# Minibinder variants against a bacterial nucleotidyltransferase domain

The target was a bacterial polymerase beta nucleotidyltransferase domain-containing protein.

Target sequence: MNKKIKENLYHLIKERVVSGYDPRAIYIFGSFARGEETEMSDIDILIEKETDQKLPLRSSYVRSLLRGIAYPLDILVYTSKEINEKKNDQYSVVYNALVGGIKIYERQQSESSKE

Starting binder: MLSEKELKKLVEKIVKNAIKLSGGNYRAIRSALKVAIAFEFGDYAAAKYFLERLSHFVDFDEETAKIFKELLKGLFEWANAKGQTLPESLKKLN

In silico complex, binder last:
Amino acid sequence: MNKKIKENLYHLIKERVVSGYDPRAIYIFGSFARGEETEMSDIDILIEKETDQKLPLRSSYVRSLLRGIAYPLDILVYTSKEINEKKNDQYSVVYNALVGGIKIYERQQSESSKE
Amino acid sequence: MLSEKELKKLVEKIVKNAIKLSGGNYRAIRSALKVAIAFEFGDYAAAKYFLERLSHFVDFDEETAKIFKELLKGLFEWANAKGQTLPESLKKLN
Repeated sequence: MNKKIKENLYHLIKERVVSGYDPRAIYIFGSFARGEETEMSDIDILIEKETDQKLPLRSSYVRSLLRGIAYPLDILVYTSKEINEKKNDQYSVVYNALVGGIKIYERQQSESSKE
Repeated sequence: MLSEKELKKLVEKIVKNAIKLSGGNYRAIRSALKVAIAFEFGDYAAAKYFLERLSHFVDFDEETAKIFKELLKGLFEWANAKGQTLPESLKKLN
């Protein structure tokens, strides 16, 4: 895929998910992030968001925000706790996304309040 | 550590149960098949990775959740024992 087209696609994903879901962070990972995508590839998206929902229930709203994107989307939502638990497991989805992925958004933390 | 034969039985059970519970969800079915394929090729790292992805697409019943937890542990142990790495494994299966 053309680099410019990819950058526009990531920007669109970021804008819709941030405005509609207010996540803590968004990562693109998998074959798209590695530049190995084919015409049959999904776009793999990892989202950090605090939620009480069970894993299989978390993605449906986010998928609705991304309606109309021409590629199939694999959307995986993790809490900060789950990310911290899995980030050192080299076989985990989280590790693969953090090490080999592209962070396209991160919410700014108010660091000045600590002082 | 589970034997490979015991591990194979857990893979067969999780794939069967996940497809049944999937309600036709394409991502669930694809992920379940990728677990089975990766395991058949002896790629326990990839099998574990796809098993984790599967859990995002299927609401496991109590039996399947128990199998899932046991299989995650077994695949992790076998991947480590074989010295497998995930980036290289995923390139071979994609």

All structures and binding effects described here were inferred by computation, not observed in experiments.

## The acidic patch around target D74

The first variant carried R27Q/R53E. In the starting binder, the initial reference, both arginines formed salt bridges with target D74. R27 also hydrogen-bonded to the target's L73 backbone, while R53 reached its D44, L76 and V93. Predicted binding was greatly reduced, and the binder could not be placed reliably. Removing two positive charges and adding a negative one probably spoiled the match to this acidic patch.

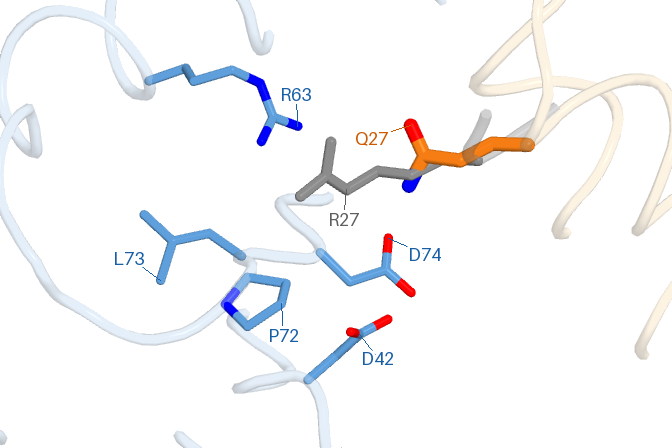
R27Q near target R63, L73 and D74, with the old side chain gray, the new one orange and target residues blue. Only one of the repeated predictions is pictured each time, with dashes for its possible hydrogen bonds; the text counts only contacts that most of the models share.

R30I/E52D/K91R altered the binder's salt bridges to target D42 and D74 (R30), its hydrogen bonds to Y78 and the V93 backbone (E52), and a contact with E36 (K91). Predicted affinity was lower. R91 paired with target E36, but I30 made no lasting contact and D52, probably too short, lost both hydrogen bonds.

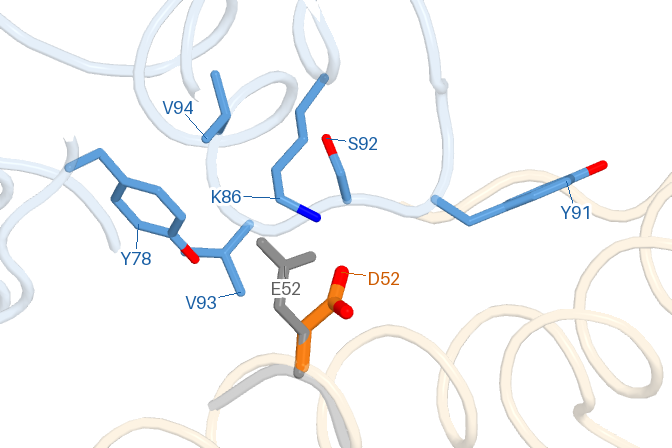
E52D with target Y78, S92 and V93.

## The surface around target Y91 and its neighbors

In S55G/Q84E, binder S55 had only grazed target L55 and P56, and Q84 had bonded to target Y91 through its backbone. Predicted binding was essentially unchanged, and the reference stayed. The contacts persisted, as expected of a backbone bond that needs no particular side chain.

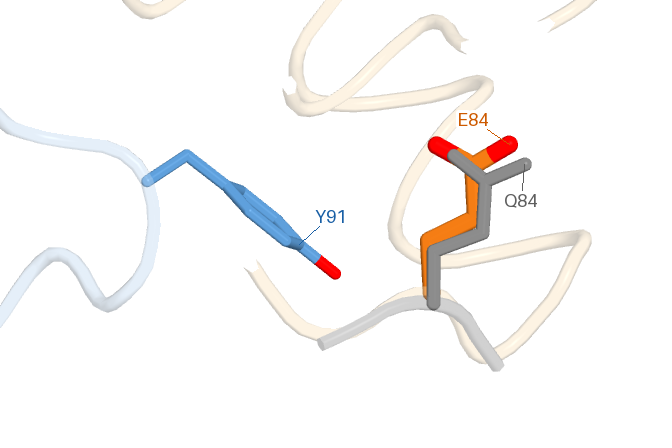
Q84E beside target Y91.

K48Y/L72F/Q84E came next. Binder K48 had formed a salt bridge with target D89 and rested against Y91, L72 had no regular contact, and Q84 made its backbone bond. This variant was more likely to bind, by the model, and became the reference. Y48 hydrogen-bonded to target D89 and lay against both D89 and Y91, while binder E52 gained a salt bridge to target K86. Tyrosine's ring and hydroxyl may suit this mixed aromatic and acidic surface, although F72, still without target contact, could have contributed.

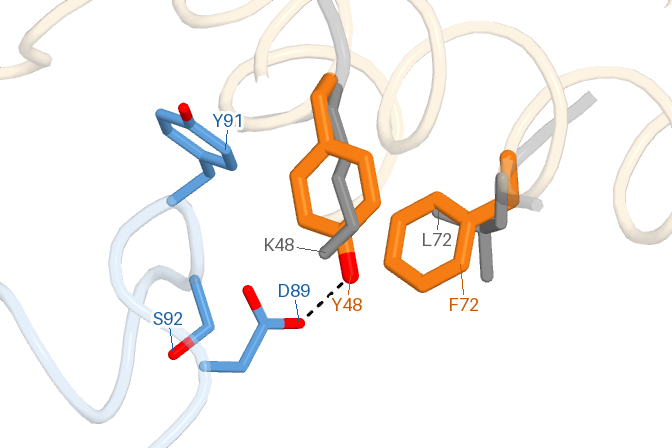
K48Y and L72F with target D89, Y91 and S92.

## The central contacts and target K54

R27W/E52K/R53E replaced two binder arginines paired with target D74 and the glutamate bonded to target Y78, K86 and V93. It was computed to be strongly unfavorable, with no dependable bound arrangement. The charge reversals plausibly set K52 against target K86 and E53 against the aspartates.

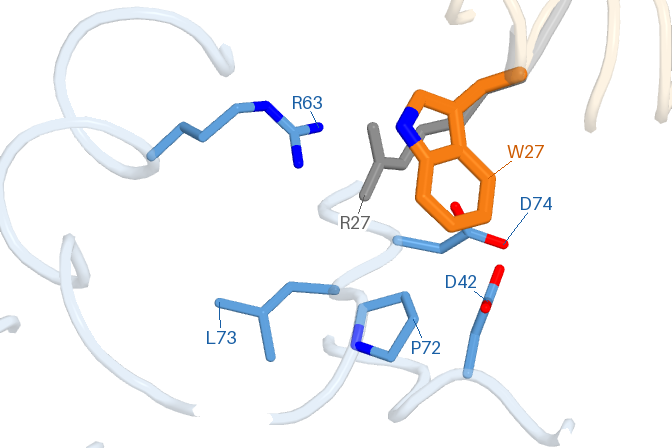
R27W laid onto the earlier design's pose, near target R63 and D74.

A45I/D59E enlarged a binder alanine touching target Y91 and an aspartate paired with target K54. Predicted binding was reduced. E59 kept the salt bridge and reached target P56, and I45 still touched Y91, but binder A79, N80 and L86 each lost a contact with target Q90 or Y91. The branched isoleucine may have crowded that loop.

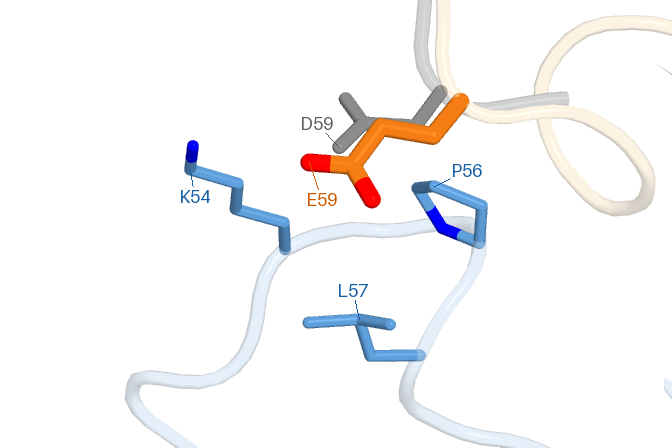
D59E with target K54 and P56.

## The target's D89–Y91 loop and Y78

A79M/N80S/L86V changed three binder residues lying against target Y91. A79 had also bonded to it through the backbone, and N80 had hydrogen-bonded to both Q90 and Y91. Predicted affinity was much lower. M79 still touched Y91, but the hydrogen bonds vanished, S80 lost contact and V86 merely brushed target Q90. The new side chains probably enclosed the tyrosine poorly.

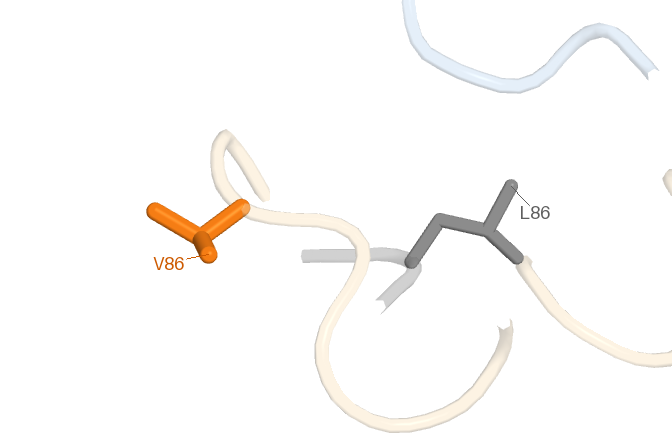
L86V, with the old binder laid onto the new pose and no target residue close enough to draw.

Before A45S/H56F/E84L, binder A45 and E84 contacted target Y91, and H56 sat against target L55, L76 and Y78, hydrogen-bonding to the last. The model rated the variant less likely to bind. S45 and L84 kept their contacts, whereas F56 kept the packing without the hydrogen bond, a possible cost of losing the ring nitrogens. Binder E52 and N80 also lost contacts.

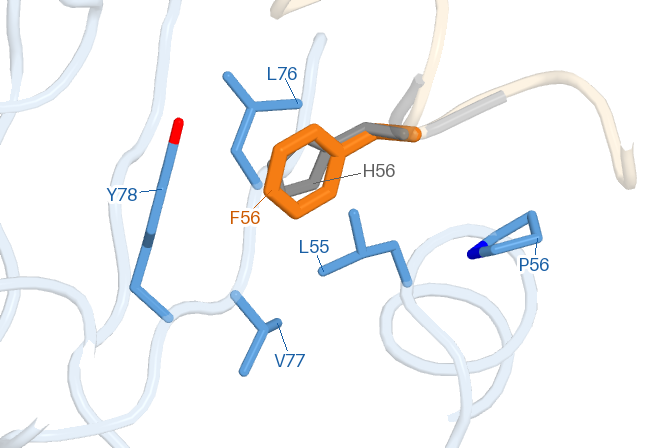
H56F with target L55, L76 and Y78.

## Both sides of the interface

R27M/Y48D/F76L replaced a binder arginine paired with target D74 and two aromatics resting on target D89 and Y91. Predicted binding fell sharply, and no trustworthy complex emerged. Methionine cannot form the salt bridge, and D48 would probably repel target D89.

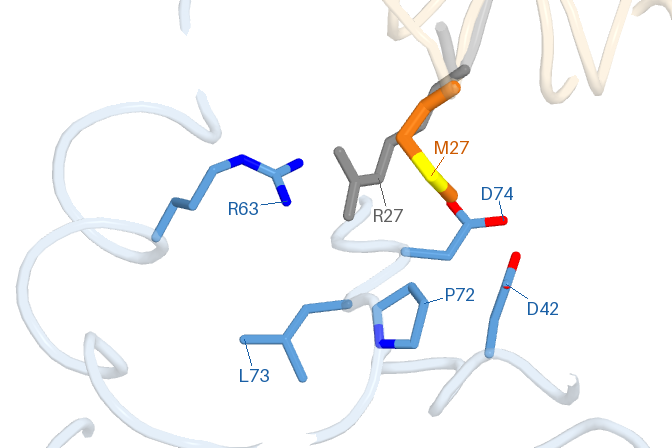
R27M near target R63, L73 and D74.

E52I/R53Y/N80F removed the binder's polar links to target Y78, K86 and V93 (E52), D44 and D74 (R53), and Q90 and Y91 (N80). The combination was computed to be highly unfavorable and left the binder's position uncertain. Added hydrophobic bulk apparently could not substitute for these bonds.

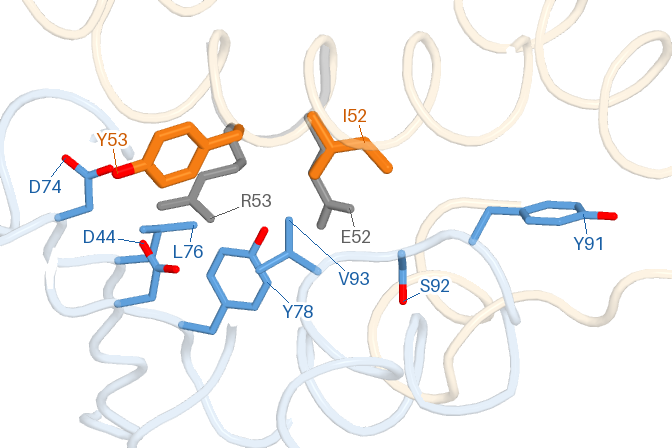
R53Y and E52I laid onto the earlier design's pose, near target D44, D74, Y78 and V93.

Y48Q/A79L/N80M changed three binder residues that touched target Y91 and supplied hydrogen bonds to the D89–Y91 loop. The variant was far less likely to bind, by the model. Q48 hardly reached Y91, and L79 and M80 touched it without hydrogen bonds, suggesting that nonpolar contact alone was insufficient there.

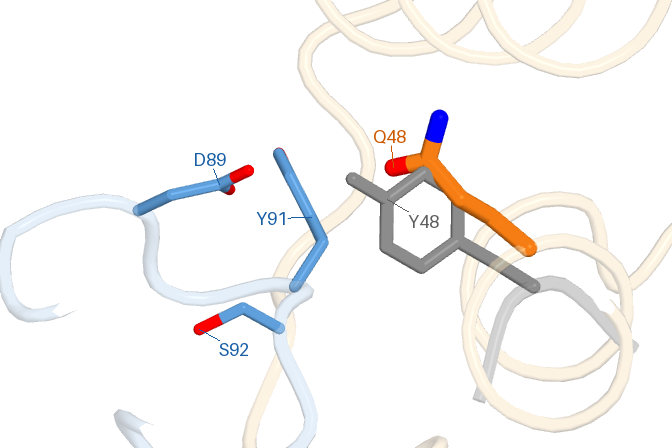
Y48Q with target D89 and Y91.

V58Y/K69R involved a binder loop valine that skimmed target P56 and a helix lysine with no regular contact. Predicted affinity dropped steeply. Neither new residue gained contacts, while binder R27 and R30 lost their salt bridges to target D74 and H56 left target L55. The effect seemed indirect, and the local contacts did not explain it.

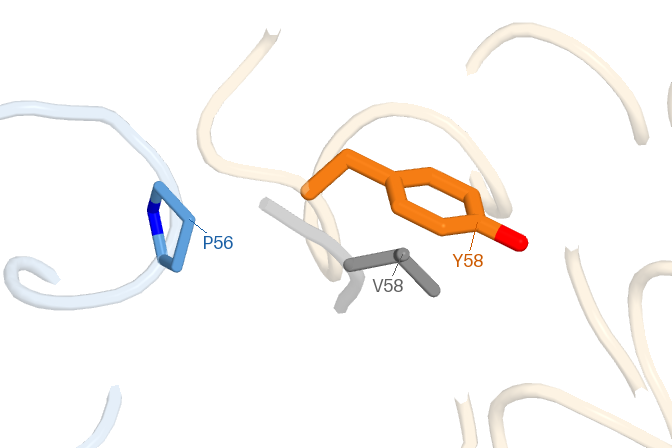
V58Y beside target P56.

In R27S/Y49F/N80H, binder R27 had paired with target D74, Y49 had lain against V93 and N96, and N80 had bonded to Q90 and Y91. Predicted binding was much reduced. F49 kept its packing and added target S92, but S27 offered D74 only a hydrogen bond and H80 scarcely met Y91. The diminished polar contacts may account for the loss.

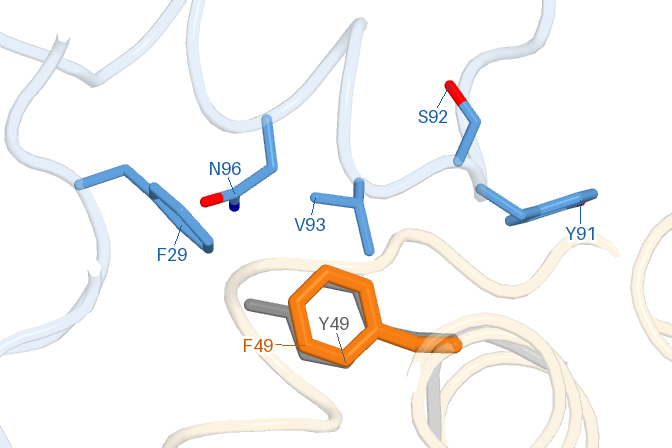
Y49F with target S92, V93 and N96.

R53G/V58T/L90Q removed the binder arginine bridging target D44 and D74, along with slight contacts to target P56 (V58) and to R34 and N96 (L90). Predicted affinity was far lower. The binder adopted a different pose, with G53 grazing target G68 and A70, consistent with R53 having helped to fix its orientation.

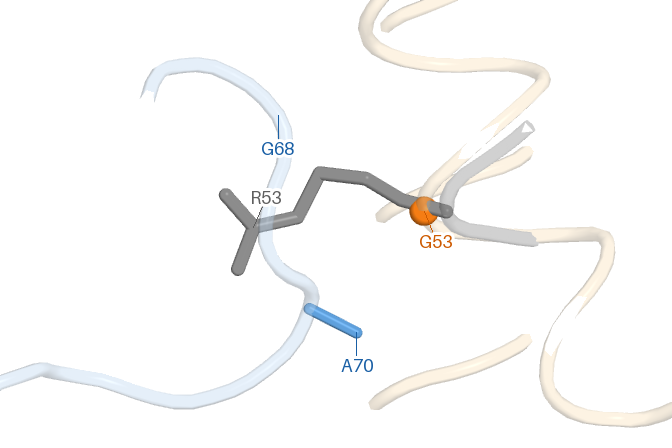
R53G with the old binder laid onto the new pose, near target G68 and A70.

R27E/D59E altered the binder's salt bridges to target D74 and K54, respectively. It was computed to be very unfavorable, and no reliable pose was found. Since E59 had kept its salt bridge in an earlier variant, repulsion between E27 and target D74 was the likelier main cause.

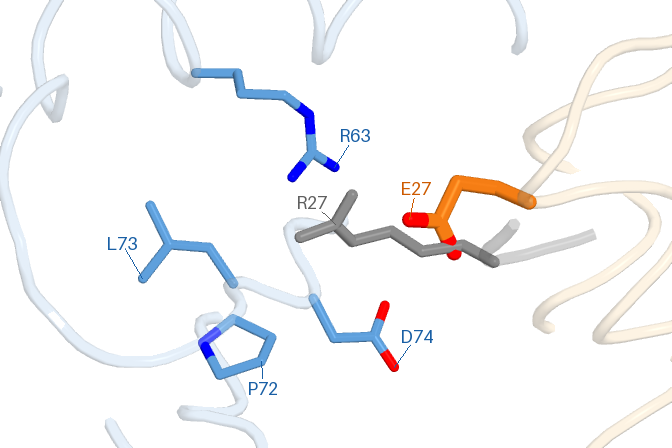
R27E near target R63 and D74.

## The target's D89–N96 stretch and the periphery

Y48K/Y49F replaced the binder tyrosines contacting target D89 and Y91 (Y48) and V93 and N96 (Y49). The model made binding much less likely. K48 regained its original salt bridge and F49 stayed in place, but binder N80 lost both hydrogen bonds and E52 its link to target K86. Either tyrosine may have helped to position these neighbors.

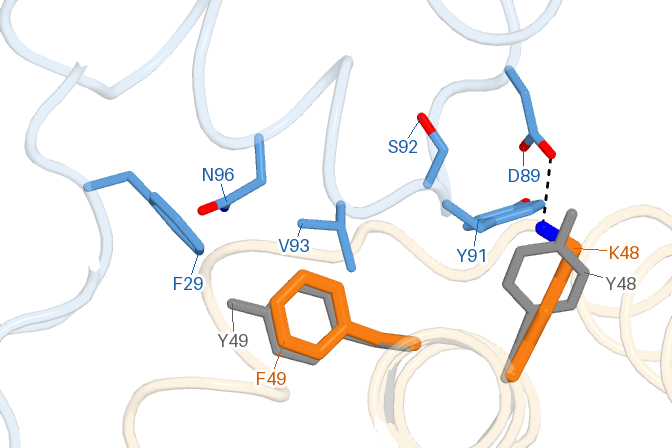
Y49F and Y48K with target D89, Y91, V93 and N96.

F76K/P87R changed a binder phenylalanine resting on target D89 and Y91 and a helix proline without regular contact. Predicted binding was improved, and this variant became the reference. K76 left Y91 but formed a salt bridge with D89, and binder F57 and D59 gained contacts with target L76 and P56. Binder E52 lost target K86, and N80 kept only its Y91 hydrogen bond. The new charge pair probably helped, though R87, which made no lasting contact, may also have mattered.

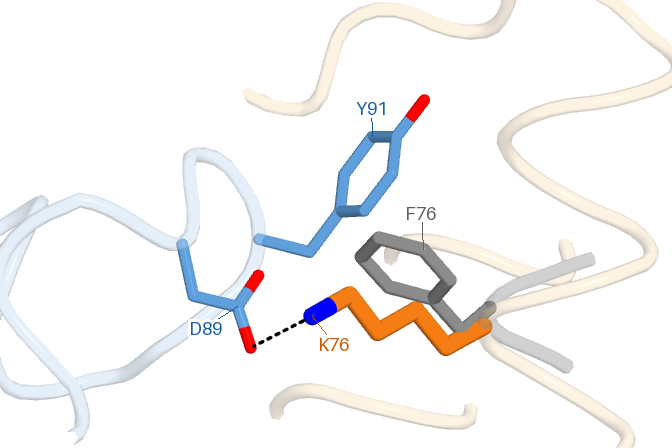
F76K with target D89 and Y91.

N25D/S55G/S89A affected two binder residues with no regular target contact and S55, which brushed target L55 and P56. Predicted affinity was lower, so the reference stayed. The mutated positions gained no contacts, and binder K76 no longer packed against target D89. The contacts gave no clear explanation.

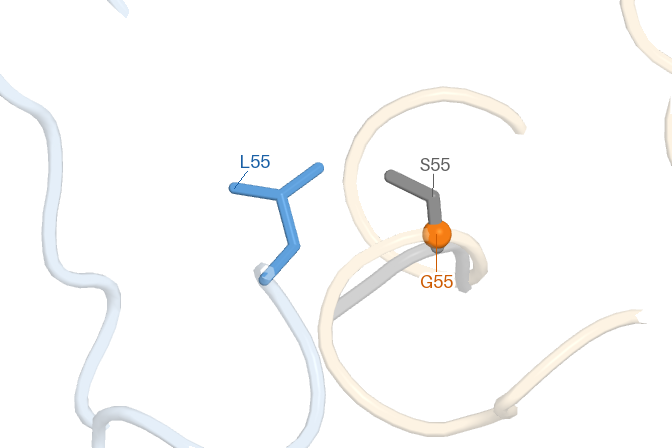
S55G beside target L55.

## What the predictions favor

The best design carried K48Y/L72F/F76K/Q84E/P87R, had a confidently modelled interface and was predicted to bind better than the starting binder.

Final binder: MLSEKELKKLVEKIVKNAIKLSGGNYRAIRSALKVAIAFEFGDYAAAYYFLERLSHFVDFDEETAKIFKELFKGLKEWANAKGETLRESLKKLN

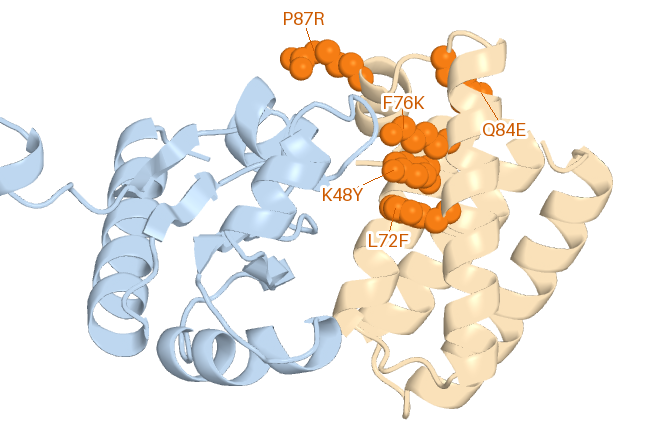
The final complex, with the target pale blue, the binder pale orange and side chains that differ from the start as orange spheres.

Most mutations were tried in groups, so individual preferences remained inferences. The predictions favored arginines at binder positions 27, 30 and 53, facing target D42, D44 and D74. Around target Y78 they favored side chains that both pack and hydrogen-bond, namely binder E52 and H56, with F57 on target L76 and D59 paired with target K54. At the target's D89–N96 stretch they favored binder Y48 and Y49, a positive K76, small alanines at 45 and 79, and a hydrogen-bonding N80. They argued against acidic residues facing the target's aspartates, extra bulk at binder positions 45, 79 and 80, and trading the central polar bonds for purely hydrophobic contact.